The surface covered by this binder was a mostly helical patch on a STAS domain-containing protein from Methanocalculus, where nonpolar side chains lie among serines, threonines and stretches of loop. The binder, a 91-residue minibinder, met it with its first two helices.

Target: MLEIETGMEEDIGIIRPSGRLDAASFTLLDAAFERLIGEGLRIIILDAGELLYTSSSGLRVLLSAQKRLKQTGGELRIAALRPEIDAVFTMTGLTSVFTIRESVSEALSG

Starting binder: SEDEAIRALIQKFRAQIIVVLLDEDLRRRLTKTIVRNIQRFIRKYYGIDVSARTVRRLLKEMRREYKRYMGLDEEEEEEEEEEEEEEEEDD

All structures and outcomes here were computed, and none was confirmed by experiment. Every substitution was in the binder, and each mutant was built on and compared with the current lead, meaning the best design up to that point.

## Mutant 1: A15→D

A15, in helix 1, rested against the target's S55 and S56. A15→D was flagged as probably binding more tightly than the starting design, and it became the current lead. The aspartate hydrogen-bonded to target Y53, while binder Q16 lost contact with target T92. A small hydrogen-bond acceptor likely suited this hydroxyl-rich edge.

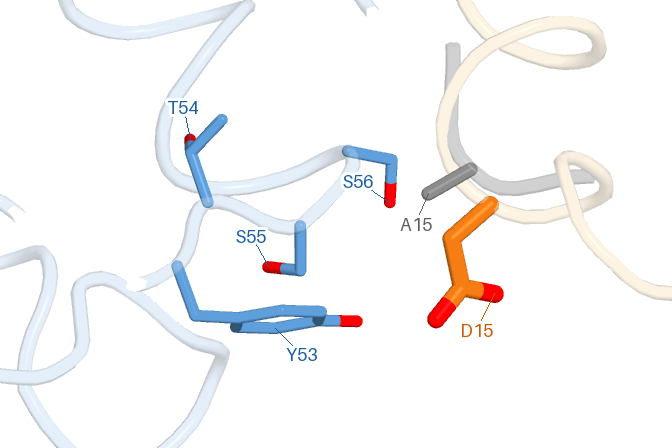
A15→D near target Y53, T54, S55 and S56, with the old side chain gray, the new one orange and target residues blue. Here and below, any dashes link polar atoms that lie close in one sampled model; a bond that most other predictions lack is treated as absent in the text.

## Mutant 2: T33→H

T33, in helix 2, only grazed target G93. Predicted binding worsened with T33→H. The histidine lay against G93 and hydrogen-bonded to the backbone of target T90, so the new contacts did not explain the decline.

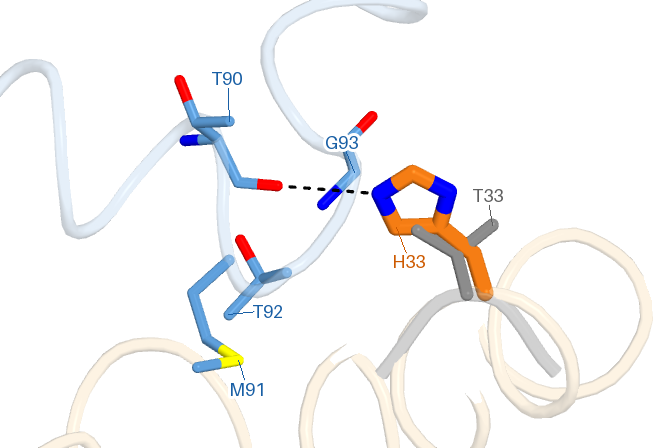
T33→H beside target T90, M91, T92 and G93.

## Mutant 3: F13→I/L30→D/N37→R

F13, in helix 1, packed against target V88 and M91. In helix 2, L30 covered target G93, and N37 touched target M91 and hydrogen-bonded to the backbone of T90 and M91. The computed outcome was strongly negative for binding, with no reliable bound arrangement. Burying a charge at position 30 may have been costly, but the substitutions could not be judged separately.

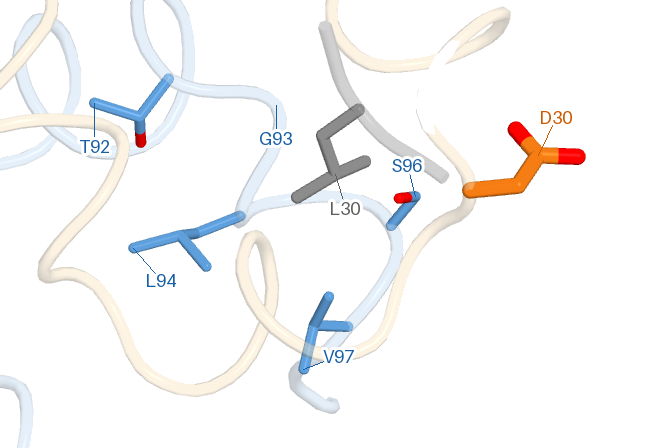
L30→D laid onto the earlier design's pose, near target T92, G93, L94 and V97.

## Mutant 4: D15→H

D15 hydrogen-bonded to target Y53. With histidine in its place, predicted affinity fell. H15 kept that bond and also touched target S55, so bonding to the tyrosine was evidently not enough. Aspartate's smaller size or negative charge may have mattered.

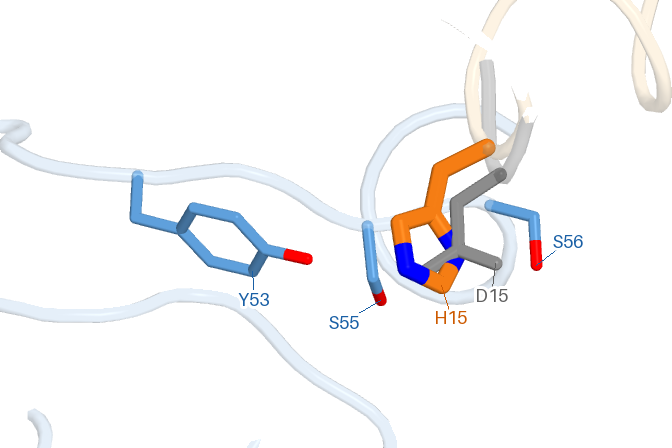
D15→H with target Y53, S55 and S56.

## Mutant 5: I17→Q

I17, in helix 1, made only glancing contact with target T92. The predicted change for I17→Q was a large decrease in binding, and the complex could not be modelled with confidence. So light a contact hardly accounted for this; perhaps the isoleucine also supported the packing of the binder's own helices.

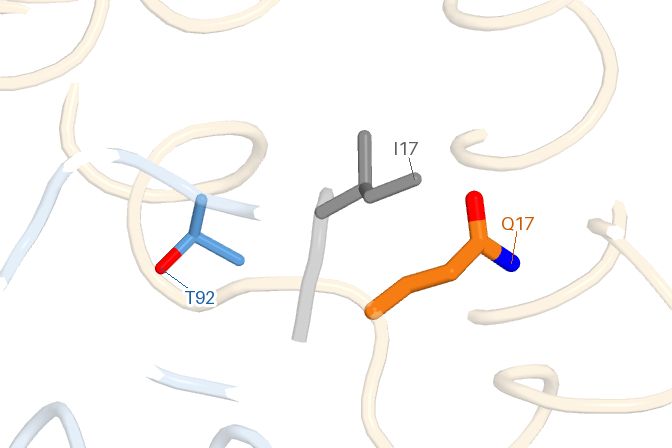
I17→Q next to target T92.

## Mutant 6: F13→W

F13 sat on target V88 and M91. F13→W was predicted to leave binding about unchanged and was not carried forward. Tryptophan kept both contacts and reached target A87, but binder L9 and F41 came away from M91. The larger ring seemed to gain ground at its neighbours' expense.

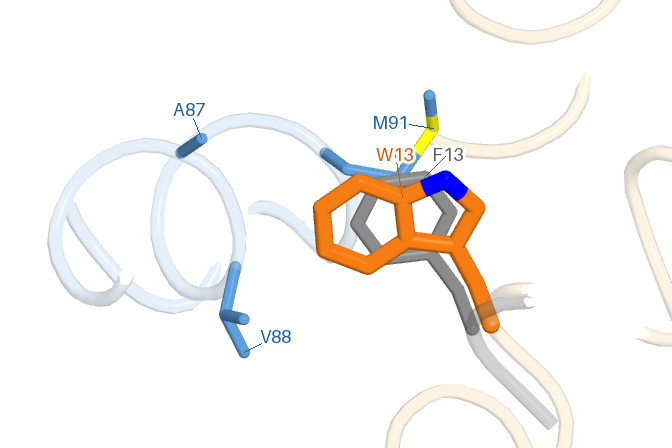
F13→W against target A87, V88 and M91.

## Mutant 7: L26→G

L26, in helix 2, packed against target L63. L26→G came out as probably far looser than the current lead, without a dependable binding position. Glycine removes the nonpolar side chain and tends to destabilize helices, and either effect could have been responsible.

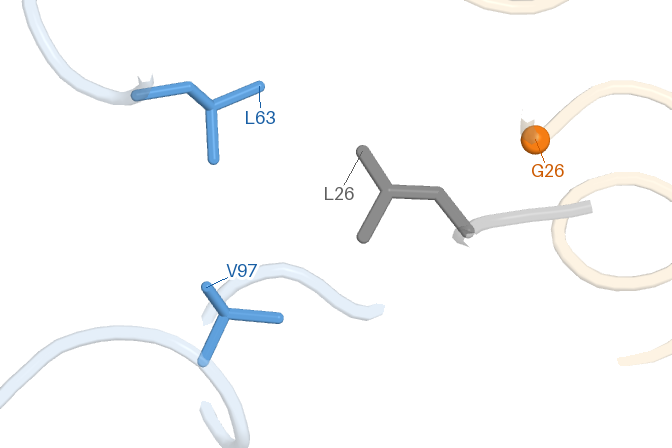
L26→G near target L63 and V97.

## Mutant 8: R29→L

R29, in helix 2, just brushed target V97. Modelled binding worsened with R29→L. Leucine touched the valine no more than arginine had, so it apparently gave up a charged, water-friendly side chain for no extra packing.

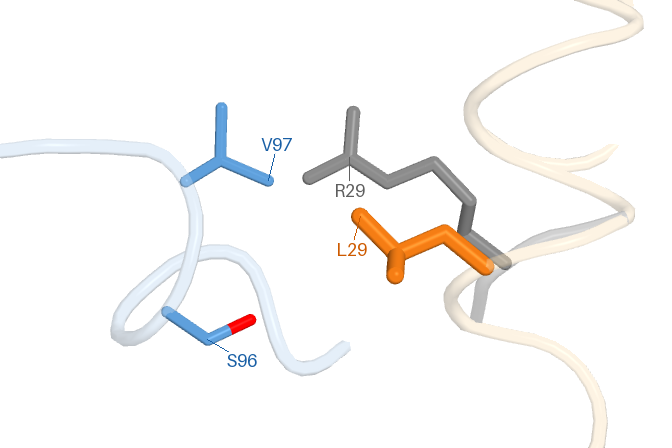
R29→L beside target S96 and V97.

## Mutant 9: F13→N/D15→L/N37→H

F13 covered target V88 and M91, D15 bonded to target Y53, and N37 bonded to the target backbone at T90 and M91. Against the current lead, this mutant was computed to bind far more weakly, and its placement was uncertain. It put a polar group at a greasy site and a greasy group at a polar one, a plausible cause, though no single substitution could be blamed.

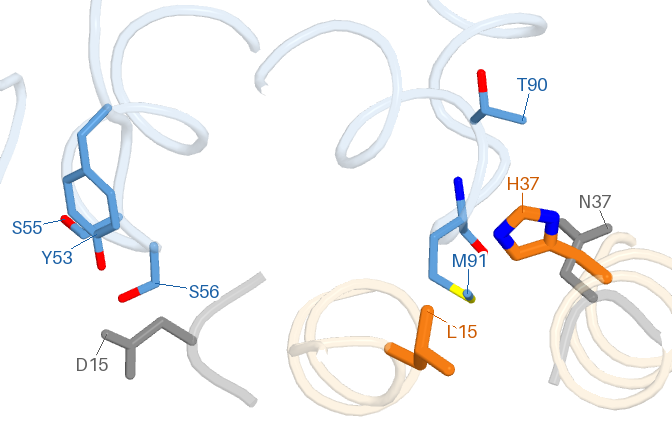
N37→H and D15→L laid onto the earlier design's pose, with target Y53, S55, S56, T90 and M91.

## Mutant 10: R29→W

The current lead still had R29 at the fringe of target V97. R29→W lowered the expected affinity. Tryptophan did pack against the valine, but binder V20 lost its contact with target L94. Since leucine had also fared worse, this position seemed to prefer arginine to a hydrophobic residue.

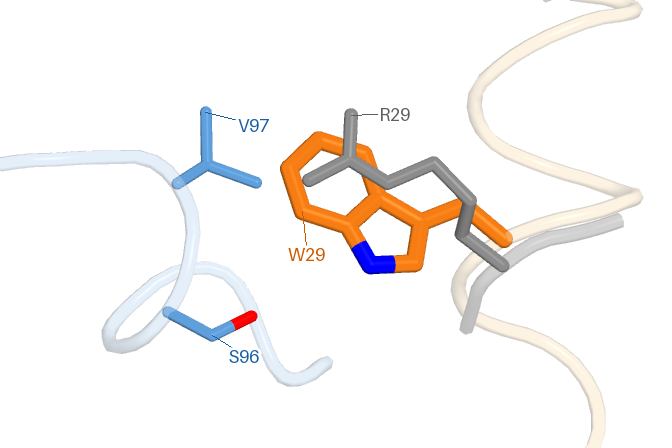
R29→W beside target S96 and V97.

## Mutant 11: Q16→R/L30→I/I34→V

Q16, in helix 1, hydrogen-bonded to the backbone of target T54 and touched L59 and V88. In helix 2, L30 and I34 rested on target G93 and T92, respectively. The prediction was a large decrease in binding.

R16 kept glutamine's contacts and added target S55 and S56, and I30 stayed on G93, but V34 only skimmed target M91, T92 and G93. Binder I17 and L26 picked up target M91 and V97, while the hydrogen bonds from D15 to target Y53 and from N37 to target M91 disappeared. The interface may have shifted, trading those bonds for less useful packing.

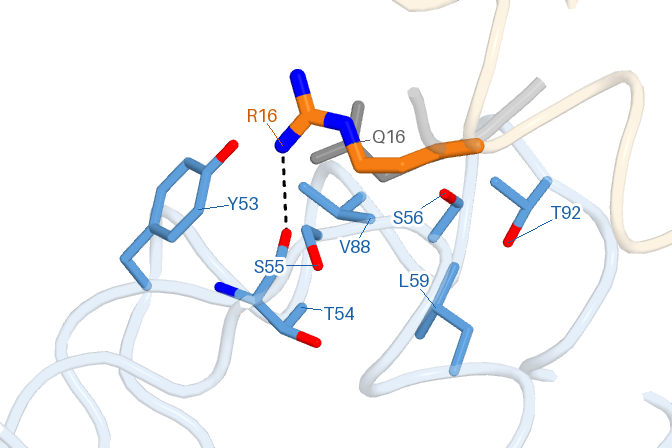
Q16→R among target Y53, T54, S55, S56, L59 and V88.

## Mutant 12: F13→M/Q16→V/V19→F

Along helix 1, F13 touched target V88 and M91, Q16 bonded to target T54 and touched L59 and V88, and V19 lay on target S56 and L59. Together the substitutions were predicted to make little difference, so the current lead stayed.

M13 kept phenylalanine's contacts. V16 lost the hydrogen bond but added target T92 and L94, and F19 extended to target R60, L63 and L94. Broader nonpolar packing may have offset the missing bond.

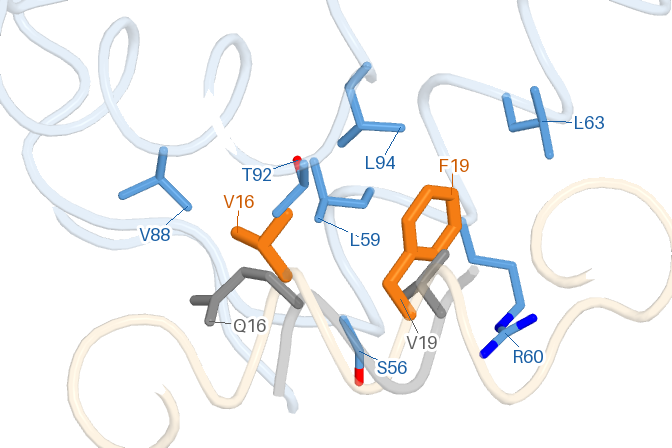
Q16→V and V19→F against target S56, L59, R60, L63, V88, T92 and L94.

## Mutant 13: F13→E

F13 lay across target V88 and M91. F13→E was flagged as probably looser than the current lead. Glutamate found no stable partner, as might be expected of a charge facing valine and methionine. Binder L9 lost target M91 and D15 lost its bond to target Y53, and new contacts from binder I17, V19 and V20 apparently did not compensate.

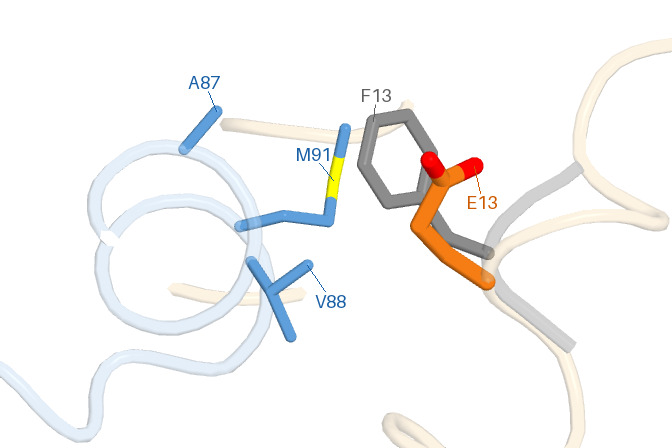
F13→E near target A87, V88 and M91.

## Mutant 14: D15→W/L30→H/N37→Y

D15 bonded to target Y53, L30 covered target G93, and N37 bonded to the target backbone at T90 and M91. Predicted binding worsened sharply, and no trustworthy complex emerged. The bulky rings may have crowded sites that had held smaller side chains, although their individual effects were unknown.

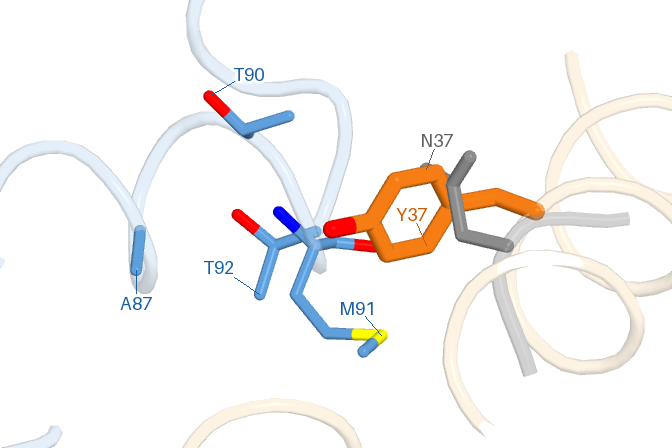
N37→Y laid onto the earlier design's pose, near target A87, T90, M91 and T92.

## Mutant 15: L30→Y

L30 packed against G93 in a target loop. The computed effect of L30→Y was strongly negative, and the binder could not be placed reliably. Glycine lets a partner come right up to the backbone, and leucine's shape probably fitted there in a way tyrosine's did not. Aspartate, isoleucine and histidine had also fared badly here, though only alongside other substitutions.

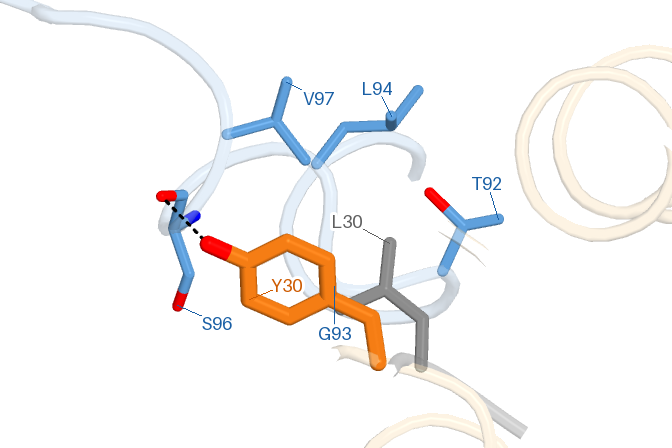
L30→Y beside target T92, G93, L94, S96 and V97.

## Mutant 16: F13→L

F13 still rested on target V88 and M91. With F13→L, predicted affinity rose, and this mutant became the current lead. Leucine kept both contacts, while binder Q16 gained target T92 and L94 and binder L26 gained target V97. A smaller nonpolar side chain may have let the helices settle closer.

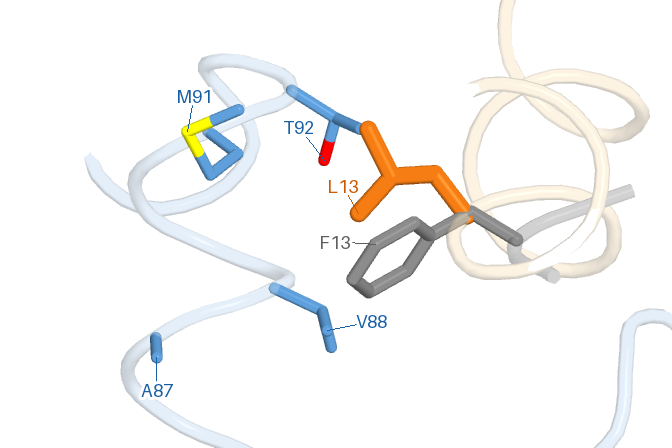
F13→L against target A87, V88, M91 and T92.

## Mutant 17: I17→V

I17 lightly touched target T92. For I17→V, the prediction was a large drop in binding. Valine grazed T92 much as before, but binder L9 lost target M91, L13 lost target V88, and D15 lost its bond to target Y53. Binder V19 reached target R60, and binder D23 formed a salt bridge with target K67. Removing one methylene group seemed to shift the binder, consistent with a structural role for position 17.

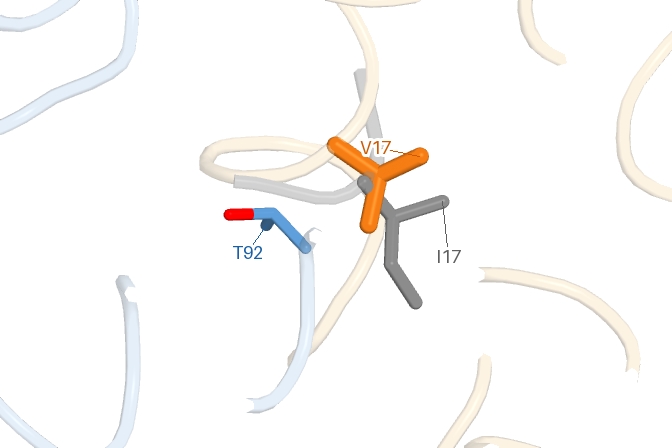
I17→V next to target T92.

## Mutant 18: A5→P/L13→F/I17→L

In helix 1, A5 had no lasting contact with the target, L13 packed against target V88 and M91, and I17 skimmed target T92. This combination was predicted to strengthen binding, and it became the current lead.

P5 stayed clear of the target, F13 held V88 and M91, and L17 packed against T92. Binder D15 left target Y53 and S55 to hydrogen-bond with the side chain and backbone of S56. Binder V19 gained target R60, and Q16 lost target T92. Leucine's fit at position 17 was a plausible contributor, but it was never tested apart from the proline.

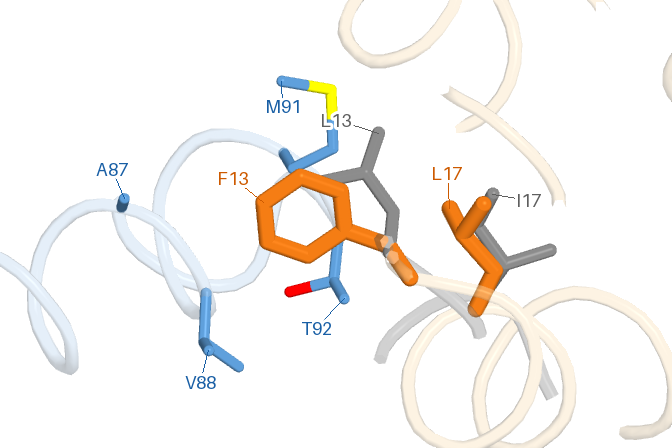
L13→F and I17→L with target A87, V88, M91 and T92.

## What the target wants from a binder

Mutant 18 was the best design overall, with predicted binding far better than the starting design's and a confidently modelled interface. Because position 13 had returned to phenylalanine, its net substitutions were A5→P/A15→D/I17→L.

Final binder: SEDEPIRALIQKFRDQLIVVLLDEDLRRRLTKTIVRNIQRFIRKYYGIDVSARTVRRLLKEMRREYKRYMGLDEEEEEEEEEEEEEEEEDD

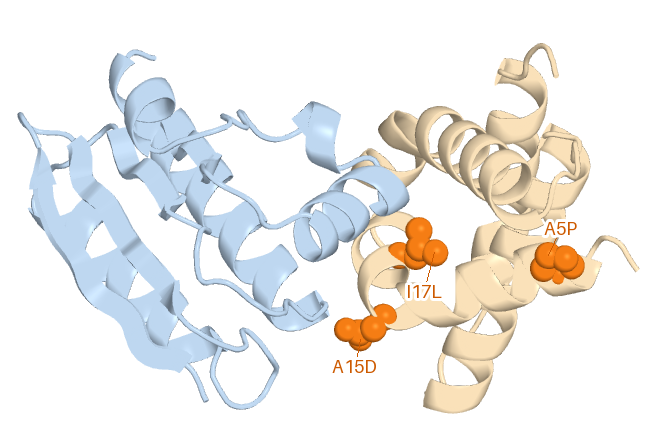
The whole final complex, with the target pale blue, the binder pale orange and the side chains that differ from the start as orange spheres.

The predictions favored nonpolar cover for target V88, M91 and T92, supplied by binder L9, F13, L17, I34 and F41. Position 13 did well with leucine or phenylalanine and tolerated tryptophan, while position 17 favored leucine or isoleucine. Binder V19, V20 and L30 extended the packing over target L59, L94, G93 and V97. Leucine was the preferred residue at both 26 and 30, although L26 had no firm target contact in the final model.

Around that core, the predictions favored modestly sized polar side chains: D15 near target Y53 and S56, Q16 at the backbone of target T54, and N37 at the backbone of target T90 or M91. The evidence was strongest for D15, since positions 16 and 37 were only changed in combinations.

The changes they disfavored were a negative charge at 13, glutamine or valine at 17, glycine at 26, hydrophobic replacements for R29, tyrosine at 30, and histidine in place of D15 or T33. An added contact improved predicted binding only some of the time, so each was best judged by what happened across the rest of the interface.